# Designing a minibinder for a Ferrimonas DUF2057 family protein

Target sequence: MRALLFALILSAPGLEAATLSLPDGVSLLSINGNAVPRNDQPVALKPGTQVIQLSYTELLTITPEEHELLRSTPVFLSFIAGEGDYRVRLPELNNSKAIRAFINEPTFTLLEGKTPHPARQLTETQLMAQMARFLAKDEG

Starting binder, 74 residues: MRRLTAYLIYDEDGLERIEARRDGRLIRSLPGSAASEELRRWLDLPTDGVTVTPDSRDTLDDGEVVVTFTVTVA

Backbone model:
Amino acid sequence: MRALLFALILSAPGLEAATLSLPDGVSLLSINGNAVPRNDQPVALKPGTQVIQLSYTELLTITPEEHELLRSTPVFLSFIAGEGDYRVRLPELNNSKAIRAFINEPTFTLLEGKTPHPARQLTETQLMAQMARFLAKDEG
Amino acid sequence: MRRLTAYLIYDEDGLERIEARRDGRLIRSLPGSAASEELRRWLDLPTDGVTVTPDSRDTLDDGEVVVTFTVTVA
């Protein structure tokens, strides 16, 4: 028992690795060019620059008999990961007007532990601008 | 100066692919999942000389969403 615990600690490759947790409604669609298996949290992160793709889904009740499924467009969020525990944070979404506004213009922020962590969220136009020179290469 | 038409194509699982065309000819296509890796490689580069204009957003009958841009690279 004790030897196995020590071996796991020592042989885990410095990998009390950074983790990413998501609130309800947020989906992690990809990380660093890899599709993500659905819904296993927390997700392990490697140190360094991370680029994740997020979306938000809300099931609104319009009437007792009528519901509307709202899904945001995916957005890309970039940040530099250390070895901490990271969490995506949503603004207050406590009424349908706030939810619809967020669905139309999603804004995700990032925490490391309890502290805001720098992250850059790209719009579709900004994504296209950052990739423009790669896309313009003529390979035949 | 290089002018191209670029597309973001989404399905229910997110960004499915990115395409670029010049004069109607496909010059680049990559899976949406690969876009994060390419973005990570290009993220720190300046975008001076790049102009991106959104042209249209179309939801297809099968639920795919196609977002079209005109892109100019100096």
């Amino acid at each position: 028992m004790r030897a196995l615990l020590f071996a796991l600690i020592l042989s885990a490759p410095g990998l009390e690795a950074a983790t990413l947790s998501l609130p309800d409604g947020v989906s992690l669609l990809s990380i660093n060019g890899n599709a993500v298996p659905r819904n296993d949290q927390p997700v392990a992160l490697k140190p360094g620059t991370q680029v994740i793709q997020l979306s938000y889904t809300e099931l609104l009740t319009i009437t007792p008999e009528e519901h509307e499924l709202l899904r945001s467009t995916p957005v890309f969020l970039s940040f530099i990961a250390g070895e901490g525990d990271y969490r995506v944070r949503l603004p207050e979404l406590n009424n349908s007007k706030a939810i619809r506004a967020f669905i139309n213009e999603p804004t995700f922020t990032l925490l490391e532990g309890k502290t805001p962590h720098p992250a850059r969220q790209l719009t579709e136009t900004q994504l296209m601008a950052q990739m423009a020179r790669f896309l313009a290469k003529d390979e035949g | 100066m290089r002018r191209l038409t670029a597309y973001l194509i989404y399905d229910e699982d997110g960004l499915e692919r990115i395409e670029a065309r010049r004069d109607g000819r496909l010059i680049r296509s990559l899976p949406g999942s690969a876009a994060s890796e390419e973005l990570r490689r290009w993220l720190d580069l300046p975008t001076d000389g790049v102009t991106v204009t959104p042209d249209s957003r179309d939801t297809l009958d099968d639920g795919e969403v196609v977002v079209t841009f005109t892109v100019t690279v100096a």

All structures and binding changes here are computed predictions, not laboratory measurements.

## Design 1: G14->L and I27->H

How do these substitutions affect binding relative to the starting binder, our initial template?

Predicted binding strength falls sharply, so the template stays. Originally, loop residue G14 grazes target L29, Q53 and P74, while I27 rests against target A136. The variant cannot be placed reliably on the target, so contacts cannot explain the loss.

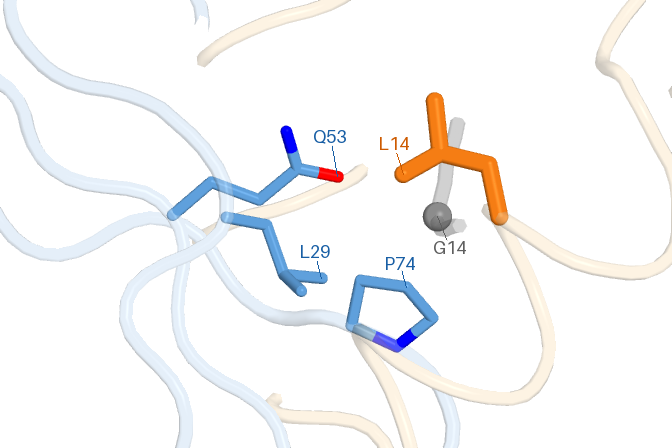
G14->L, overlaid on the earlier pose near target L29, Q53 and P74, with the old side chain gray, the new one orange and target residues blue. Here and below, any dashes link polar atoms that lie close in one sampled model; the description keeps to bonds found in a majority of the models.

## Design 2: S36->F

Does this variant improve binding?

Yes, a large predicted improvement, making it the new template. In the binder's helix, S36 hydrogen-bonds to target S30 and touches N32 and V51. Phenylalanine gives up the bond but reaches target G33 and F76 as well. Covering the hydrophobic V51 and F76 with a ring probably outweighs the lost polar contact.

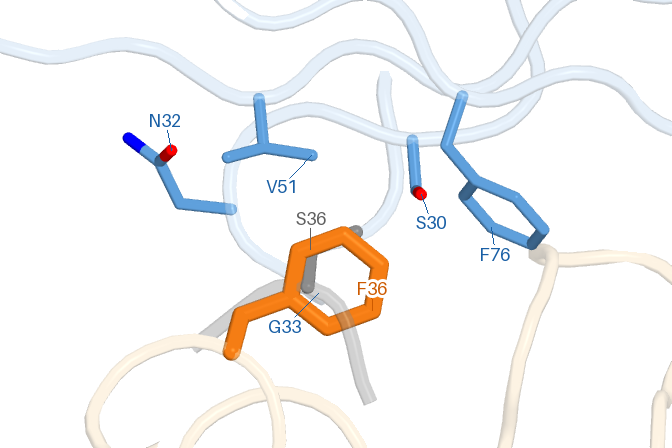
S36->F beside target S30, N32, G33, V51 and F76.

## Design 3: A20->V and F36->D

Is binding increased, decreased or unchanged?

Decreased in the prediction, so the template stands. Valine meets target L135, as alanine does. D36 hydrogen-bonds to target S30 and the backbone of I31, N32 and G33, but puts a charge beside V51 and F76. Losing the ring is the likelier cause, though A20->V may contribute.

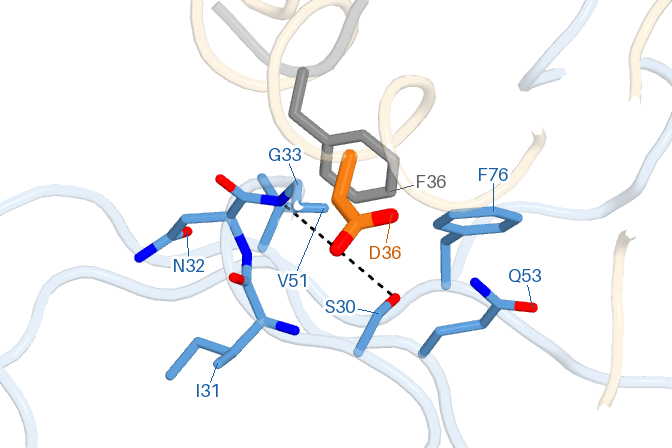
F36->D among target S30, I31, N32, G33, V51, Q53 and F76.

## Design 4: I27->V and R40->I

What is the impact on binding strength?

Predicted strength is essentially unaffected, and neither substitution is kept. Binder position 27 only skims target L135 either way. In the helix, I40 retains arginine's contact with target T49 and adds V51, to no evident benefit.

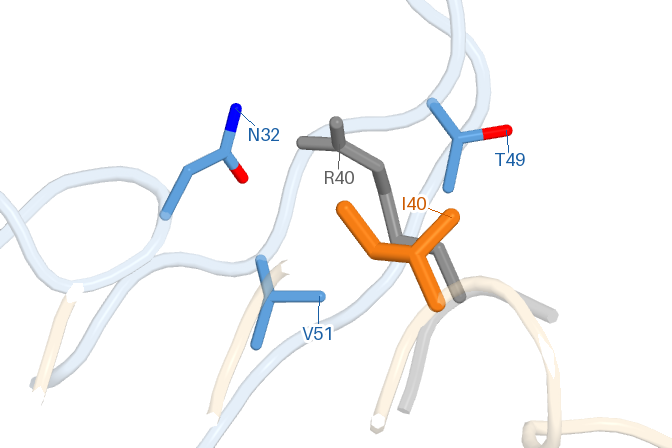
R40->I near target N32, T49 and V51.

## Design 5: R28->I and S33->N

Is this pair an improvement?

No; modelled binding is neither better nor worse, and the template remains. I28 still lies against target F134 and L135, but loses arginine's backbone hydrogen bonds and its salt bridge to target E139, suggesting these are dispensable. N33, like serine, merely brushes the target's N32–N34 loop.

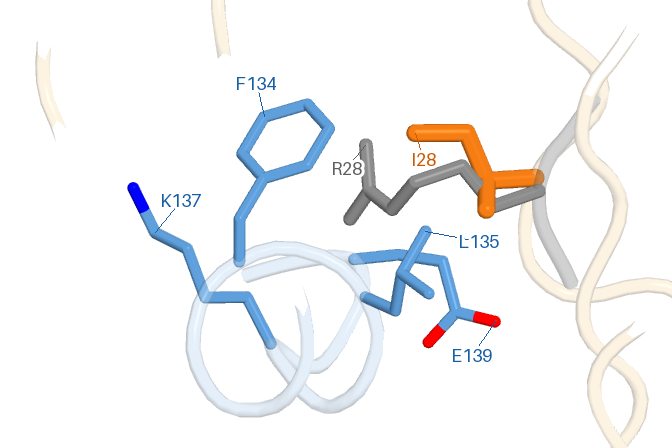
R28->I with target F134, L135, K137 and E139.

## Design 6: E12->R and F69->E

Does binding rise, fall or hold steady?

It is predicted to fall steeply, and both substitutions are dropped. Loop residue E12 hardly reaches target R38, and R12 has no lasting contact. On a binder strand, F69 covers target E124, T125 and M128, whereas E69 only hydrogen-bonds to T125. Uncovering the methionine and bringing a negative charge near target E124 could both hurt.

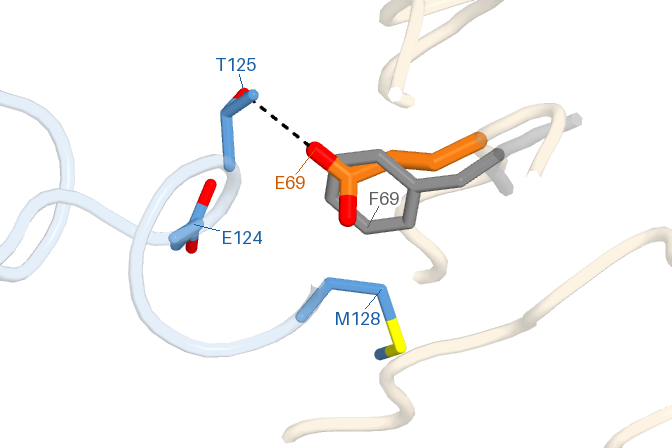
F69->E facing target E124, T125 and M128.

## Design 7: A6->I and E38->I

What happens to binding strength?

Computed strength decreases greatly, so the template is retained. I38 meets target M131 and F134, just as glutamate does. I6 adds target L135 to alanine's contact with M128, while binder L4 loses L135 and V71 loses M128. The larger residue at position 6 may crowd its neighbors, though neither substitution is tested alone.

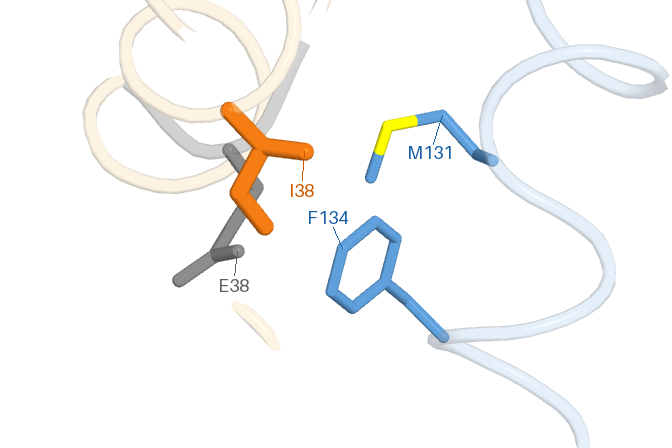
E38->I against target M131 and F134.

## Design 8: L39->A and V50->I

Does this variant bind better?

No, it is a large predicted regression and is set aside. The binder's helical L39 spans target V51, L127 and M131, but alanine reaches only M131. I50 keeps valine's partners, target A129, A132 and R133. A gap in the hydrophobic interface is a plausible cause, although the bulkier I50 could also matter.

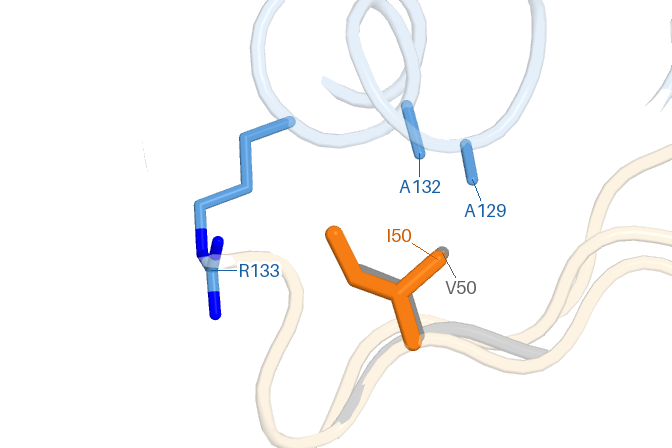
V50->I beside target A129, A132 and R133.

## Design 9: L43->T and F69->H

Is binding stronger, weaker or the same?

Weaker in the model, so the template holds. T43 preserves the backbone hydrogen bond to target R120 but loses leucine's packing there. H69 still covers target E124, T125 and M128 and adds a hydrogen bond to T125. Both substitutions reduce hydrophobicity, which may cost more than that bond returns.

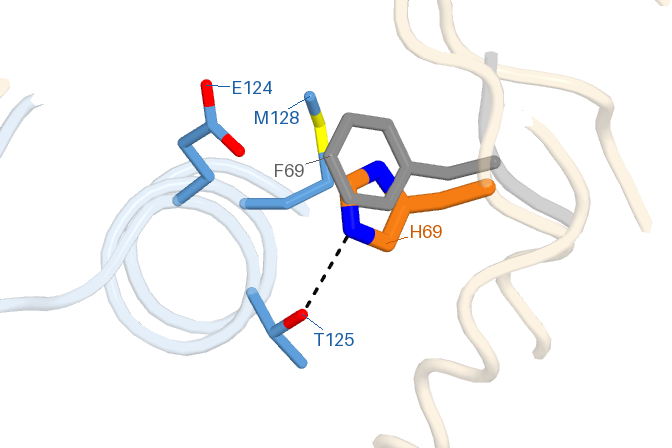
H69, from F69->H, near target E124, T125 and M128.

## Design 10: R57->Y

How does this substitution affect binding strength?

Predicted strength drops heavily, and R57 stays. This strand arginine leans on target T73 and forms a salt bridge with target E124. Neutral tyrosine loses both interactions and only grazes E124. As the sole substitution, it shows that the position matters, probably through charge pairing.

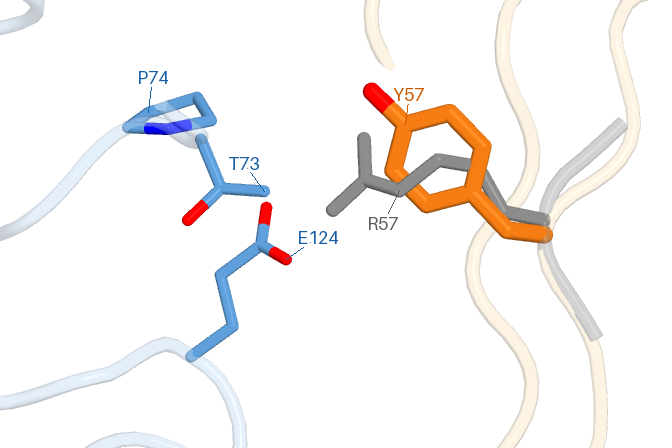
R57->Y with target T73, P74 and E124.

## Design 11: S33->P and L45->Q

Do these substitutions improve binding?

Yes, predicted binding improves, and both enter the template. S33 only brushes the target's N32–N34 loop, whereas P33 settles against target G33. Loop position 45 stays at the fringe of target Q130. Proline may steady the start of the binder's helix, but the credit cannot be divided between the two.

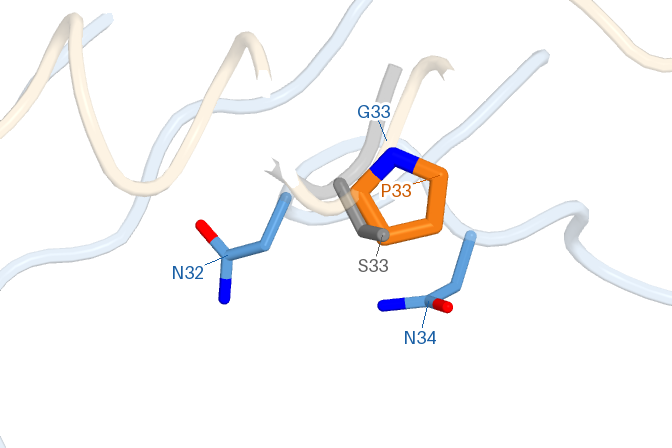
S33->P beside target N32, G33 and N34.

## Design 12: R2->A and Q45->H

Is binding increased, decreased or unchanged?

About unchanged in the prediction, so neither is adopted. R2 contacts target A136 and hydrogen-bonds to its backbone, while alanine scarcely reaches it. H45, like glutamine, only skims target Q130. Both binder positions appear peripheral.

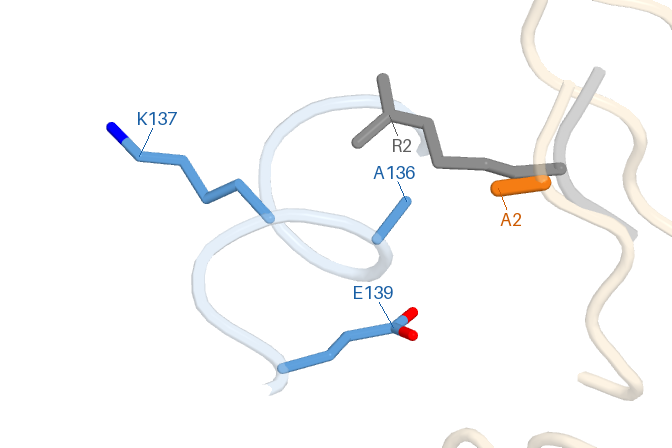
R2->A near target A136, K137 and E139.

## Design 13: L8->V and E38->R

What impact does this pair have?

Modelled binding strength decreases, and the template stays. L8, on the binder's first strand, lies against target E124 and M128, but the shorter valine just grazes M128. R38 adds target M131 to glutamate's F134 contact, yet binder W42 loses target R133 and F134. Either loss could explain the decline.

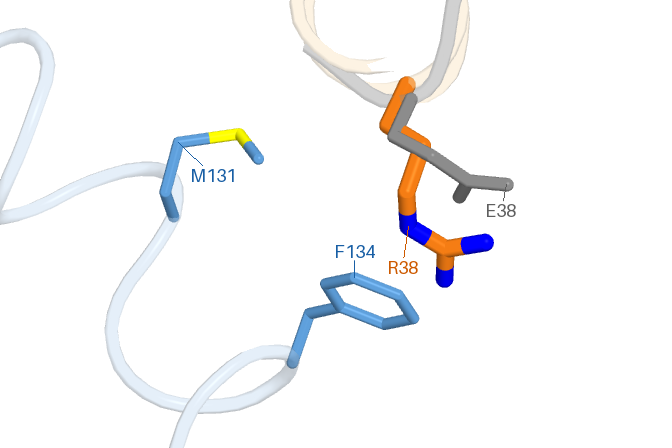
E38->R alongside target M131 and F134.

## Design 14: Y7->K and E38->A

Is this variant an improvement?

No; predicted binding is about level, and the template is kept. Binder position 7 hardly meets target M128 with either residue, and A38 still touches target F134. Glutamate therefore seems unnecessary. The losses in designs 7 and 13 may reflect their partner substitutions or a poor fit of isoleucine and arginine.

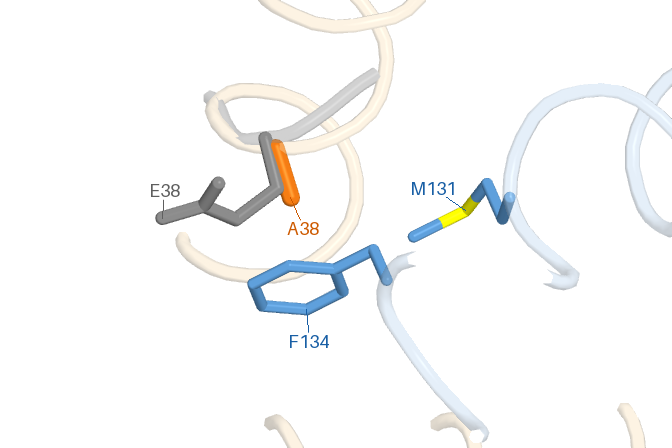
E38->A near target M131 and F134.

## Design 15: W42->Y

Does binding go up, go down or stay level?

It stays roughly level in the model, and W42 remains. From the binder's helix, tryptophan spreads over target R133, F134 and K137, while tyrosine retains only F134. The smaller aromatic ring apparently suffices.

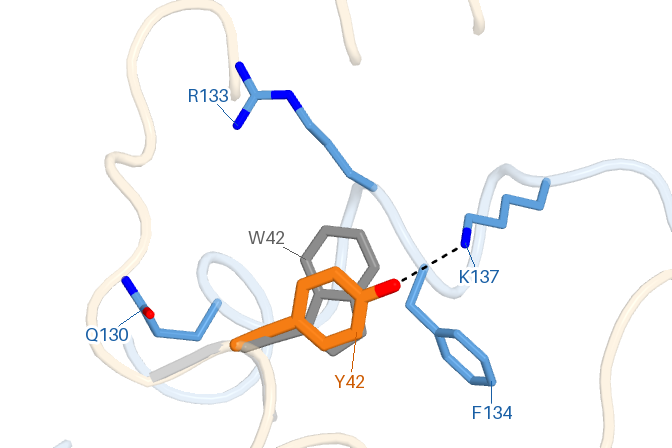
W42->Y with target Q130, R133, F134 and K137.

## Design 16: T47->I

How does binding strength respond?

Computed strength is largely unaffected, so T47 stays. Both side chains rest on target A129 and Q130 from a binder loop. Extra hydrophobicity seems to bring little on this partly polar surface.

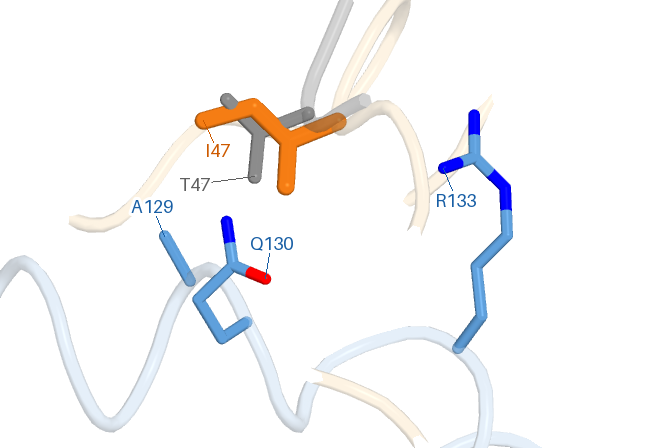
T47->I near target A129, Q130 and R133.

## Design 17: L39->F and R57->P

Does this pair improve binding?

No, the predicted regression is large, and the template stands. F39 extends leucine's contacts with target L127 and M131 to V51, L122 and Q130. P57 loses the salt bridge to target E124, makes no steady contact and may distort its strand. Given design 10, losing arginine could account for the decline, leaving the effect of F39 unresolved.

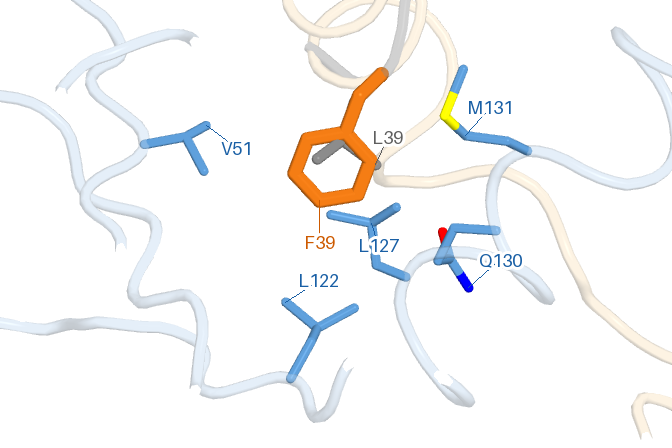
L39->F among target V51, L122, L127, Q130 and M131.

## The best design and what the target wants

Design 11 is the best overall, carrying S33->P, S36->F and L45->Q. It has a confidently modelled interface and is predicted to bind far better than the starting binder.

Final sequence: MRRLTAYLIYDEDGLERIEARRDGRLIRSLPGPAAFEELRRWLDQPTDGVTVTPDSRDTLDDGEVVVTFTVTVA

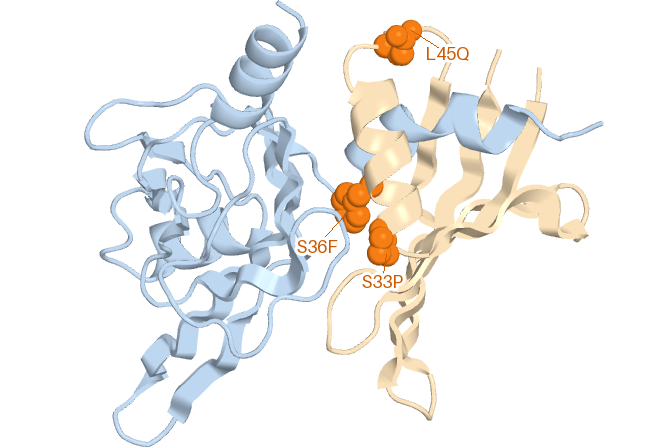
The final complex, with the target pale blue, the binder pale orange and side chains that differ from the start as orange spheres.

The predictions favor a binder that covers both the target's E124–K137 helix and the neighboring hydrophobic patch at V51 and F76. The clearest preferences, each supported by a single substitution, are a hydrophobic ring at binder position 36 over that patch and arginine at 57 opposite target E124.

Paired substitutions suggest keeping binder F69 and L8 over target M128, a small A6 beside them, and a substantial nonpolar residue such as L39 against target L127 and M131. P33 and Q45 are favored together. Binder position 42 accepts tryptophan or tyrosine against target F134, and positions 2, 7, 28, 40 and 47 tolerate the replacements tried.

The predictions argue against losing the salt bridge to target E124, shortening the side chains that cover the target helix's hydrophobic face, or trading phenylalanine at binder 36 or 69 for polar residues, even ones that add hydrogen bonds. G14->L with I27->H is also disfavored, for reasons that remain unclear.